# Mutating a minibinder against an Aliidongia DUF4440 protein

The target is a DUF4440 domain-containing protein from Aliidongia.

Target sequence: MRASLVKLACLLSGFAWAAGTAAAASPADADHLIAEAKPMIDKANKDWLPAMERQDAKELAVPYAANGIFLTATGESFVGRAAIERLYQDRFAKARVLDGELIEDGLTAQGPLIYEWGHARIDSEQAGQRSTRAGAYLTVWRREPDGVWRIIRNLTF

Starting minibinder sequence: MKLKFLNKKQKKKVFKALFILIILVFPDDEEIDDKTLKKLKKLGKKQGEKFYEEYEDKEDKGDFTFKDVFKYLIEKFPEFAEKELKK

Predicted starting complex, target first:
């Protein structure tokens, strides 16, 4: 805990976290990083609706890092790929997915990370009643040592 | 979505949630135990509320969207955090 806060303080000093001061100054570096990550981000986003329609919680958790965190706007957090899979399982147990849409609105790089924002909609049915869940999302991607870009943090509104 | 369609309570929620997200980016590859996660979320809520107060006092309130707030935070977070560390 204290070590994590010390890391945060070091990173926020700007130099240890070059993204905070230097990365924002180089559009070419950001463009290169985005170009590297974008095919994998696009694939995950393309695969999202089919996985939602099949109610495949395991597939929905695949893009996350093993220690990734899913956050809600109300402050709930689900830590790790297994917990995120259970989150989707619990949602699918309560309602059947009928349809949806996910639209990426943009990407930006800051340091070694890619920040993706967009919006999504899911139409569901529970006990014969249809409802819509729609909102914005923010997703933080990082390249892992195996060369794969994975979600380390996701926030949905 | 434009912020002007949100009431003050909803705007505070957005800023708090964004700061929790951003703060949780900094514990890098380490697993975060429950105690640490709780403290970081509390810190993020506190910093998000402070930033919301500065944002509400100083920003052009007519045109901002979620995207605009997020991009603003990403660009200004290092400066804001440096200011907080000096306290």
């Amino acid at each position: 805990m204290r070590a994590s806060l010390v890391k945060l303080a070091c990173l926020l000093s700007g130099f240890a976290w070059a993204a905070g001061t230097a990365a924002a100054a180089s559009p070419a570096d950001a463009d290169h990083l985005i170009a590297e990550a974008k095919p994998m981000i696009d694939k995950a986003n393309k695969d999202w609706l089919p996985a939602m329609e099949r109610q495949d919680a395991k597939e929905l958790a695949v893009p996350y890092a093993a220690n990734g965190i899913f956050l809600t706007a109300t402050g709930e957090s689900f830590v790790g790929r297994a917990a995120i899979e259970r989150l989707y399982q619990d949602r699918f147990a309560k309602a059947r997915v009928l349809d949806g849409e996910l639209i990426e609105d943009g990407l930006t790089a800051q340091g070694p990370l890619i920040y993706e924002w967009g919006h999504a909609r899911i139409d569901s049915e529970q006990a014969g009643q249809r409802s819509t869940r729609a909102g914005a999302y923010l997703t933080v991607w990082r390249r892992e040592p195996d060369g794969v870009w994975r979600i380390i943090r996701n926030l949905t509104f | 979505m434009k912020l002007k369609f949100l009431n003050k309570k909803q705007k505070k929620k957005v800023f708090k949630a964004l700061f929790i997200l951003i703060i949780l980016v900094f514990p890098d590859d380490e697993e975060i135990d429950d105690k640490t996660l709780k403290k970081l979320k509390k810190l993020g809520k506190k910093q998000g509320e402070k930033f919301y107060e500065e944002y509400e006092d100083k920003e052009d309130k007519g045109d901002f969207t979620f995207k605009d707030v997020f991009k603003y935070l990403i660009e200004k977070f290092p400066e804001f955090a440096e200011k907080e560390l000096k306290k």

All structures and outcomes here are computed predictions, not experimental measurements.

## Round 1: V14→E, A17→L and E30→Q

Together, V14→E, A17→L and E30→Q are predicted to be neutral, so the starting sequence remains the working design. In the binder's first helix, E14 keeps valine's contact with target F157, while the larger L17 reaches target L71 and A73 as well as L155. Loop residue Q30 gains a backbone hydrogen bond with target N67. However, the binder moves and its L21 and L24 lose target L71, so gains and losses may cancel.

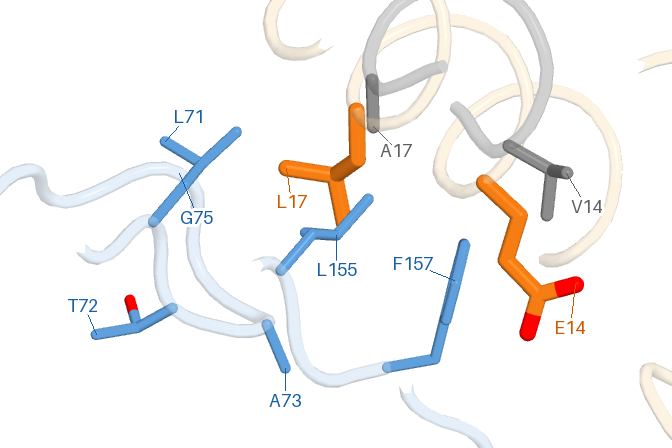
A17→L and V14→E near target L71, A73, L155 and F157, with old side chains gray, new ones orange and target residues blue. Dashes in these pictures mark polar contacts in a single prediction; the description keeps to bonds found in a majority of the models.

## Round 2: F26→Y

F26→Y is predicted to stabilize the complex greatly and enters the working design. Near the end of the first helix, phenylalanine lies against target L8, L11, L12 and W17, whereas tyrosine keeps only L11. The added hydroxyl may suit a partly exposed position, but the shrinking contacts do not explain so large a gain.

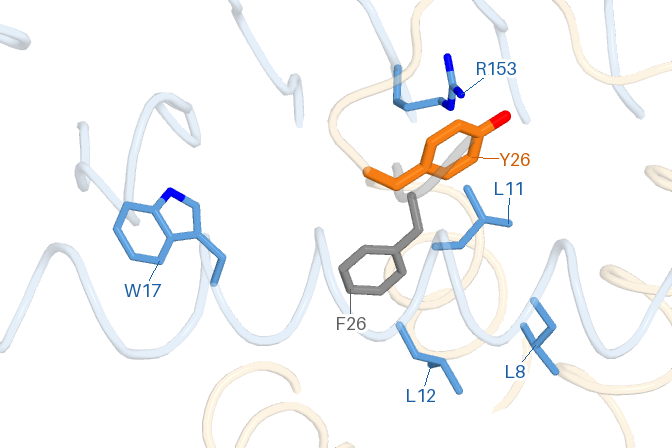
F26→Y with target L8, L11, L12, W17 and R153.

## Round 3: I20→R

I20→R scores far below the working design and is dropped. The isoleucine, in the first helix, has no lasting contact with the target at this stage, and arginine only grazes target T74 and G75. The binder repositions, with its A17 losing target A73 and its L21 losing target V140. A long, charged side chain here may disturb the neighboring hydrophobic contacts.

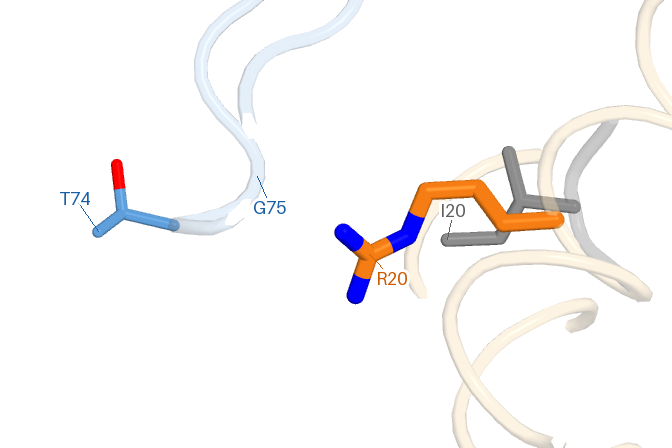
I20→R beside target T74 and G75.

## Round 4: K13→Q, L21→F and P27→H

The combination of K13→Q, L21→F and P27→H, all in the first helix, is predicted to be neutral and is not kept. Q13 touches target A73 as lysine does. F21 retains leucine's partners, target L71, L138, V140 and L155, and adds R153 and N154. H27 makes a backbone hydrogen bond with target R153, where proline has no stable contact. The binder docks differently, and the individual effects cannot be separated.

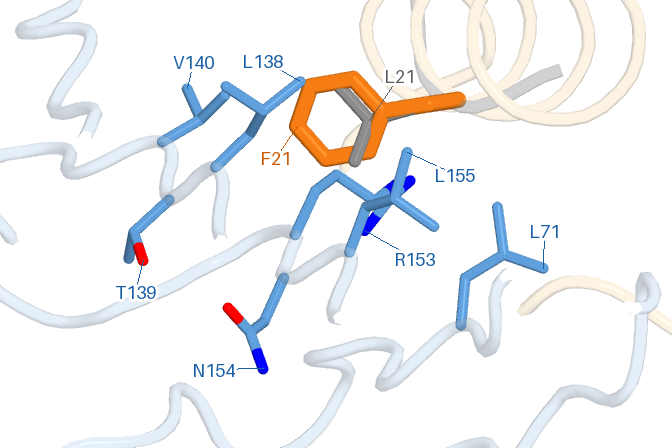
L21→F among target L71, L138, V140, R153 and L155, with the old binder overlaid on the new pose.

## Round 5: L21→V

L21→V is predicted to be deleterious, so leucine stays. The shorter valine still meets target L138 and L155 but no longer reaches L71 or V140. Binder F70 also loses target W117 and L138, though a few contacts form elsewhere. Valine probably underfills this hydrophobic patch, and its branching near the backbone is less suited to a helix.

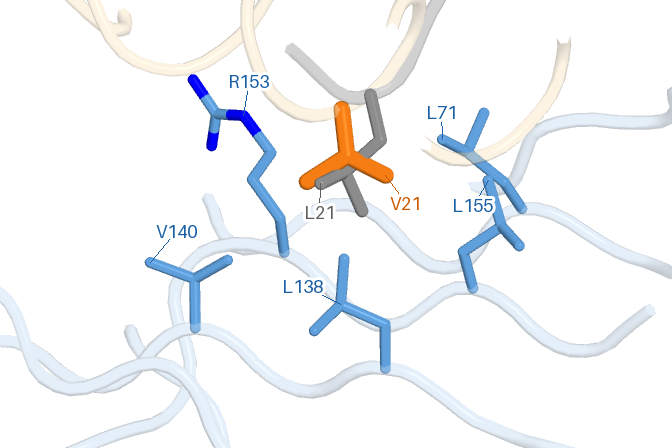
L21→V with target L71, L138, V140, R153 and L155.

## Round 6: I22→R, L40→F and F66→L

Introducing I22→R, L40→F and F66→L is predicted to destabilize the complex severely, and all three are discarded. In the first helix, R22 brushes target Y115, while position 40 in the second helix makes no regular contact with either side chain. In the third helix, F66 spans target W117, A136 and F157, but leucine retains only F157. Losing that broad aromatic surface is a plausible cause, although this round does not isolate it.

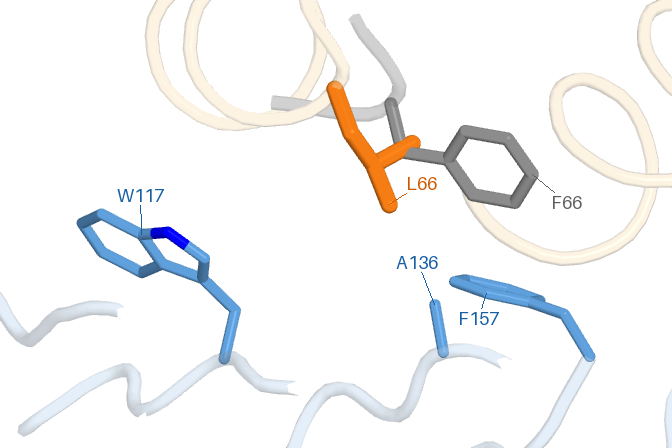
F66→L near target W117, A136 and F157.

## Round 7: L21→Y

With L21→Y, the design scores far below the working design, which stays unchanged. Leucine nestles among target L71, L138, V140 and L155, but the tyrosine variant cannot be placed reliably, so its contacts are unknown. A bulky ring with a polar hydroxyl may fit this nonpolar patch poorly.

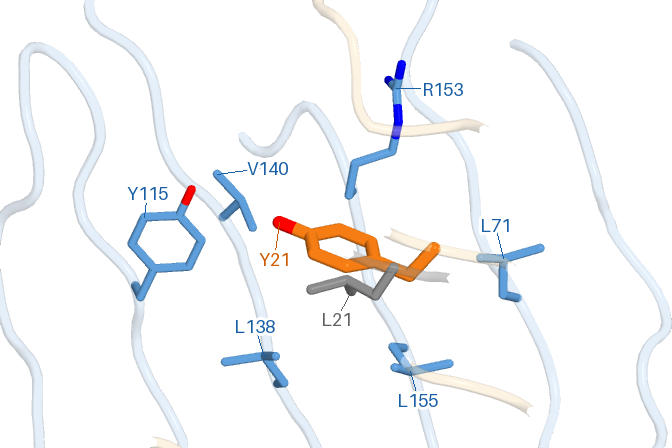
L21→Y with target L71, Y115, L138, V140, R153 and L155.

## Round 8: A81→I

A81→I is predicted to be strongly deleterious and is set aside. In the third helix, alanine only skims target L12, whereas isoleucine rests against it. The binder also moves, and its A17 exchanges target A73 for F157. The extra bulk may displace the binder or strain its helix, outweighing the closer local contact.

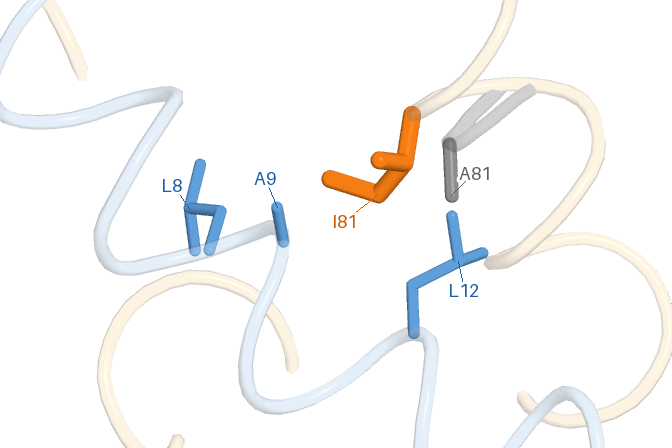
A81→I beside target L8, A9 and L12.

## Round 9: K87→Y

K87→Y is predicted to be beneficial and joins F26→Y in the working design. At the binder's C-terminus, lysine has no persistent partner, and tyrosine makes just a glancing contact with target V6. As the binder resettles, its L21 gains target R153 and its L40 gains target L5, while its Y26 loses target L11, among other losses. The benefit may be indirect, since the ring itself touches so little.

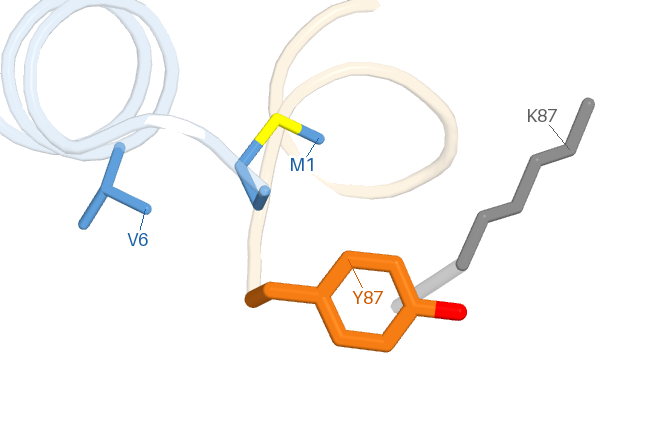
K87→Y near target M1 and V6, with the old binder overlaid on the new pose.

## Round 10: L85→E

A large destabilization of the complex is predicted for L85→E, which is not adopted. In the binder's tail, leucine lightly touches target L5 and V6, while glutamate lies against target W17. The binder shifts, separating its L21 from target V140 and its F66 from target W117. A charge may be unwelcome in these nonpolar surroundings, or leucine may help hold the binder's own shape.

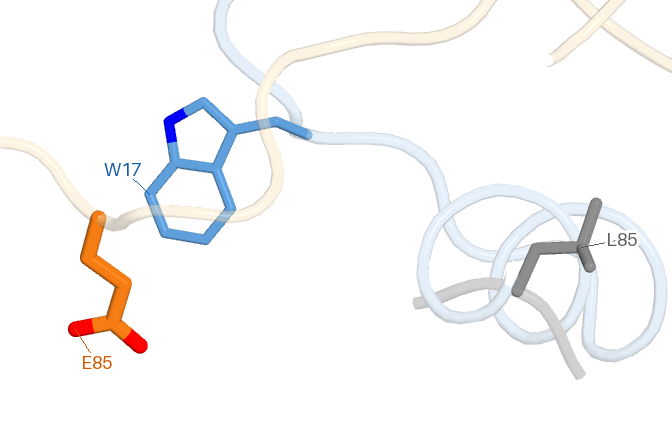
L85→E beside target W17, with the old binder overlaid on the new pose.

## Round 11: K67→G

K67→G is predicted to be neutral, and the working design keeps its lysine. That side chain extends from the third helix to lie against target W117, which glycine hardly reaches. Other contacts rearrange, with binder M1 finding target G135 and A136. The lysine's contact appears dispensable, or else the rearrangement compensates for it.

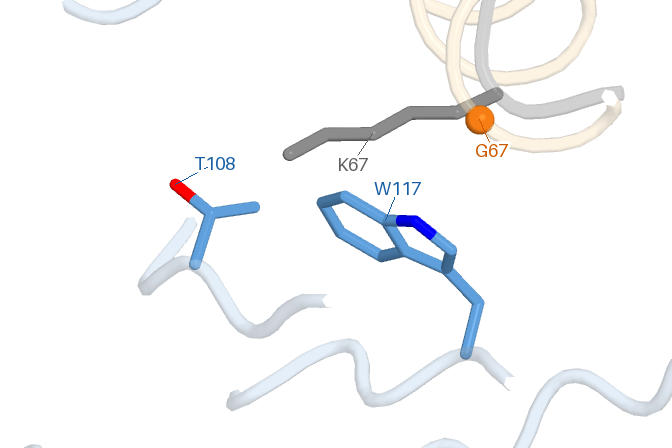
K67→G with target T108 and W117.

## Round 12: L21→F

On its own, L21→F scores below the working design and is rejected. Phenylalanine keeps target L71, L138, V140, R153 and L155 and adds N154, but the binder moves and its L40 loses target L5. The neutral result in round 4 involved other mutations and an earlier design. Alongside valine and tyrosine, this suggests that the patch prefers leucine's size and shape.

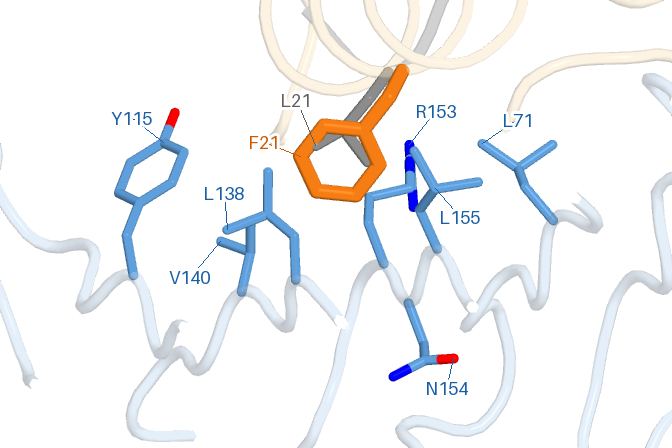
L21→F among target L71, L138, V140, R153, N154 and L155.

## Round 13: I20→R

Applied to the current working design, I20→R is again predicted to be highly deleterious and is left out. Unlike the largely unengaged isoleucine, arginine now hydrogen-bonds to the backbone of target A73 and leans against G75. Yet binder K13 loses target A73, binder K41 loses target S77, and binder L21 once more loses target V140. The new bond apparently cannot offset the disruption around it.

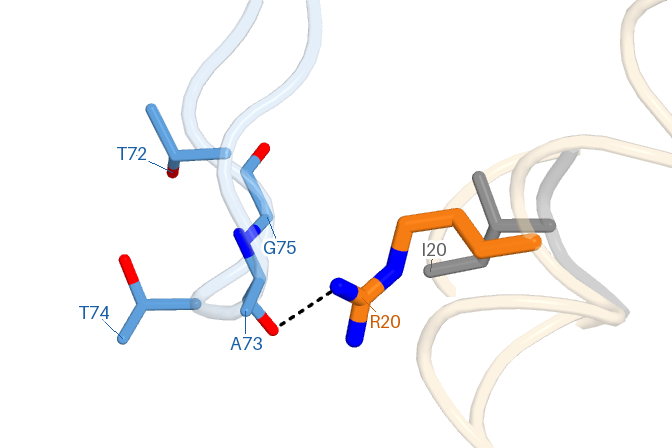
I20→R beside target T72, A73, T74 and G75.

## Round 14: D28→E, I74→F and L85→E

The variant carrying D28→E, I74→F and L85→E scores far below the working design and goes no further. In the loop after the first helix, aspartate only grazes target L8, whereas E28 forms a salt bridge with target R142 and a backbone hydrogen bond with N67. In the third helix, F74 covers target Q110 and Y115, where isoleucine just brushes Q110. E85 loses leucine's light contacts. Given round 10, L85→E could account for the decline, leaving the other two mutations unresolved.

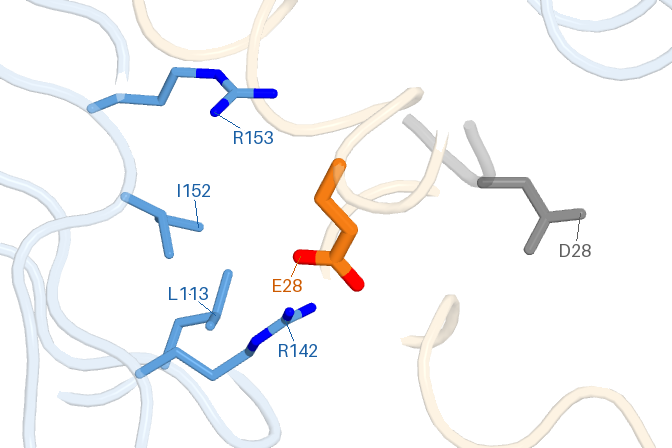
D28→E near target L113, R142, I152 and R153, with the old binder overlaid on the new pose.

## Round 15: K13→Q, P27→F and D28→M

K13→Q, P27→F and D28→M are jointly predicted to stabilize the complex, and all three enter the working design. Q13 preserves the contact with target A73, and F27, like proline, touches the target only lightly. The clearest change is at position 28, where methionine trades aspartate's faint contact with target L8 for packing against L113, R142 and I152. Binder V25 also gains target V140. Methionine's flexible, nonpolar chain plausibly suits this patch, but no variant tests it alone.

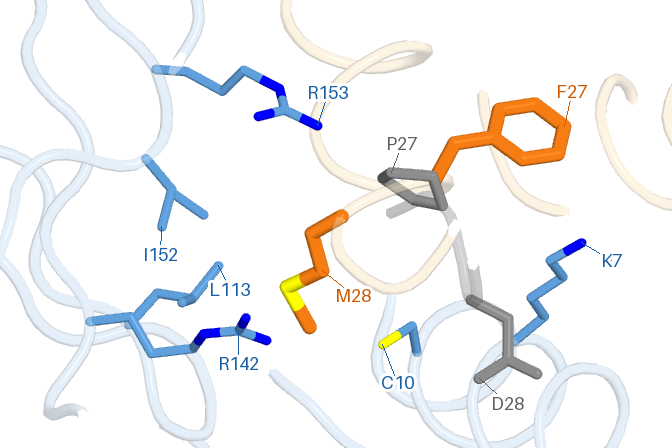
D28→M and P27→F with target K7, L113, R142, I152 and R153, with the old binder overlaid on the new pose.

## Round 16: L40→F, L85→E and Y87→K

L40→F, L85→E and Y87→K are predicted to be deleterious as a set, so the working design stands. F40 reaches target L8, where leucine has no regular partner. Neither tail position holds a contact before or after, but the binder moves, its L18 losing target L155 and its F66 losing target W117. The result agrees with rounds 9 and 10, though direct contacts do not explain the tail's influence.

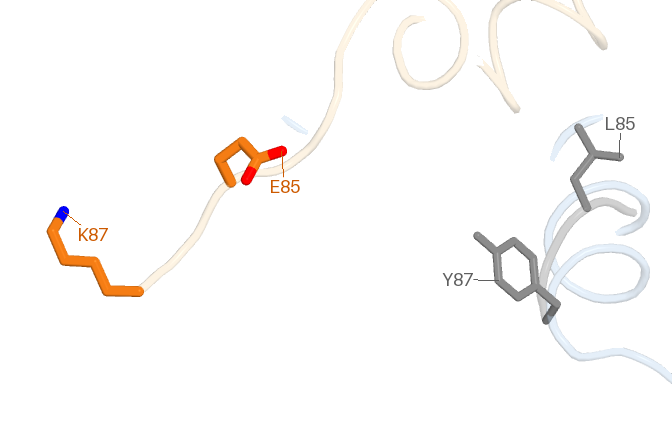
Y87→K and L85→E, with the old binder overlaid on the new pose and no target residue close enough to draw.

## The resulting design

The best design is the one from round 15, carrying K13→Q, F26→Y, P27→F, D28→M and K87→Y. It scores far above the starting design, and its interface is predicted with confidence.

Final sequence: MKLKFLNKKQKKQVFKALFILIILVYFMDEEIDDKTLKKLKKLGKKQGEKFYEEYEDKEDKGDFTFKDVFKYLIEKFPEFAEKELKY

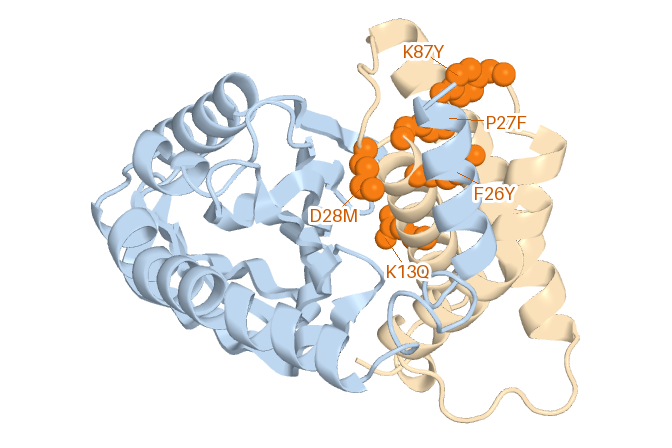
The whole final complex, with the target pale blue, the binder pale orange and side chains that differ from the start shown as orange spheres.

## What this target wants from a binder

The predictions favor a hydrophobic helix face laid across the target's strands. Binder V14, A17, L18, I20, L21 and V25 together cover target L71, A73, L138, V140, L155 and F157. Position 21 does best with leucine, ahead of both the smaller valine and the larger aromatics. From the third helix, aromatic F66 and F70 cover target Y115, W117, A136, L138 and F157, while K67 appears replaceable.

Polar contacts border this core. Binder D29 and E30 form salt bridges with target R142 and K7, binder K41 hydrogen-bonds to target G75 and S77, and binder L24 makes a backbone hydrogen bond with target R153. None is shown individually to be essential.

The predictions also favor tyrosine at binder positions 26 and 87, for reasons the contacts leave unclear. Methionine at 28, against target L113, R142 and I152, is supported only together with Q13 and F27. They disfavor arginine at 20, isoleucine in place of the small alanine at 81, and glutamate at 85. An added contact is not enough to improve predicted binding, and it seems least useful when it pulls the established hydrophobic contacts apart.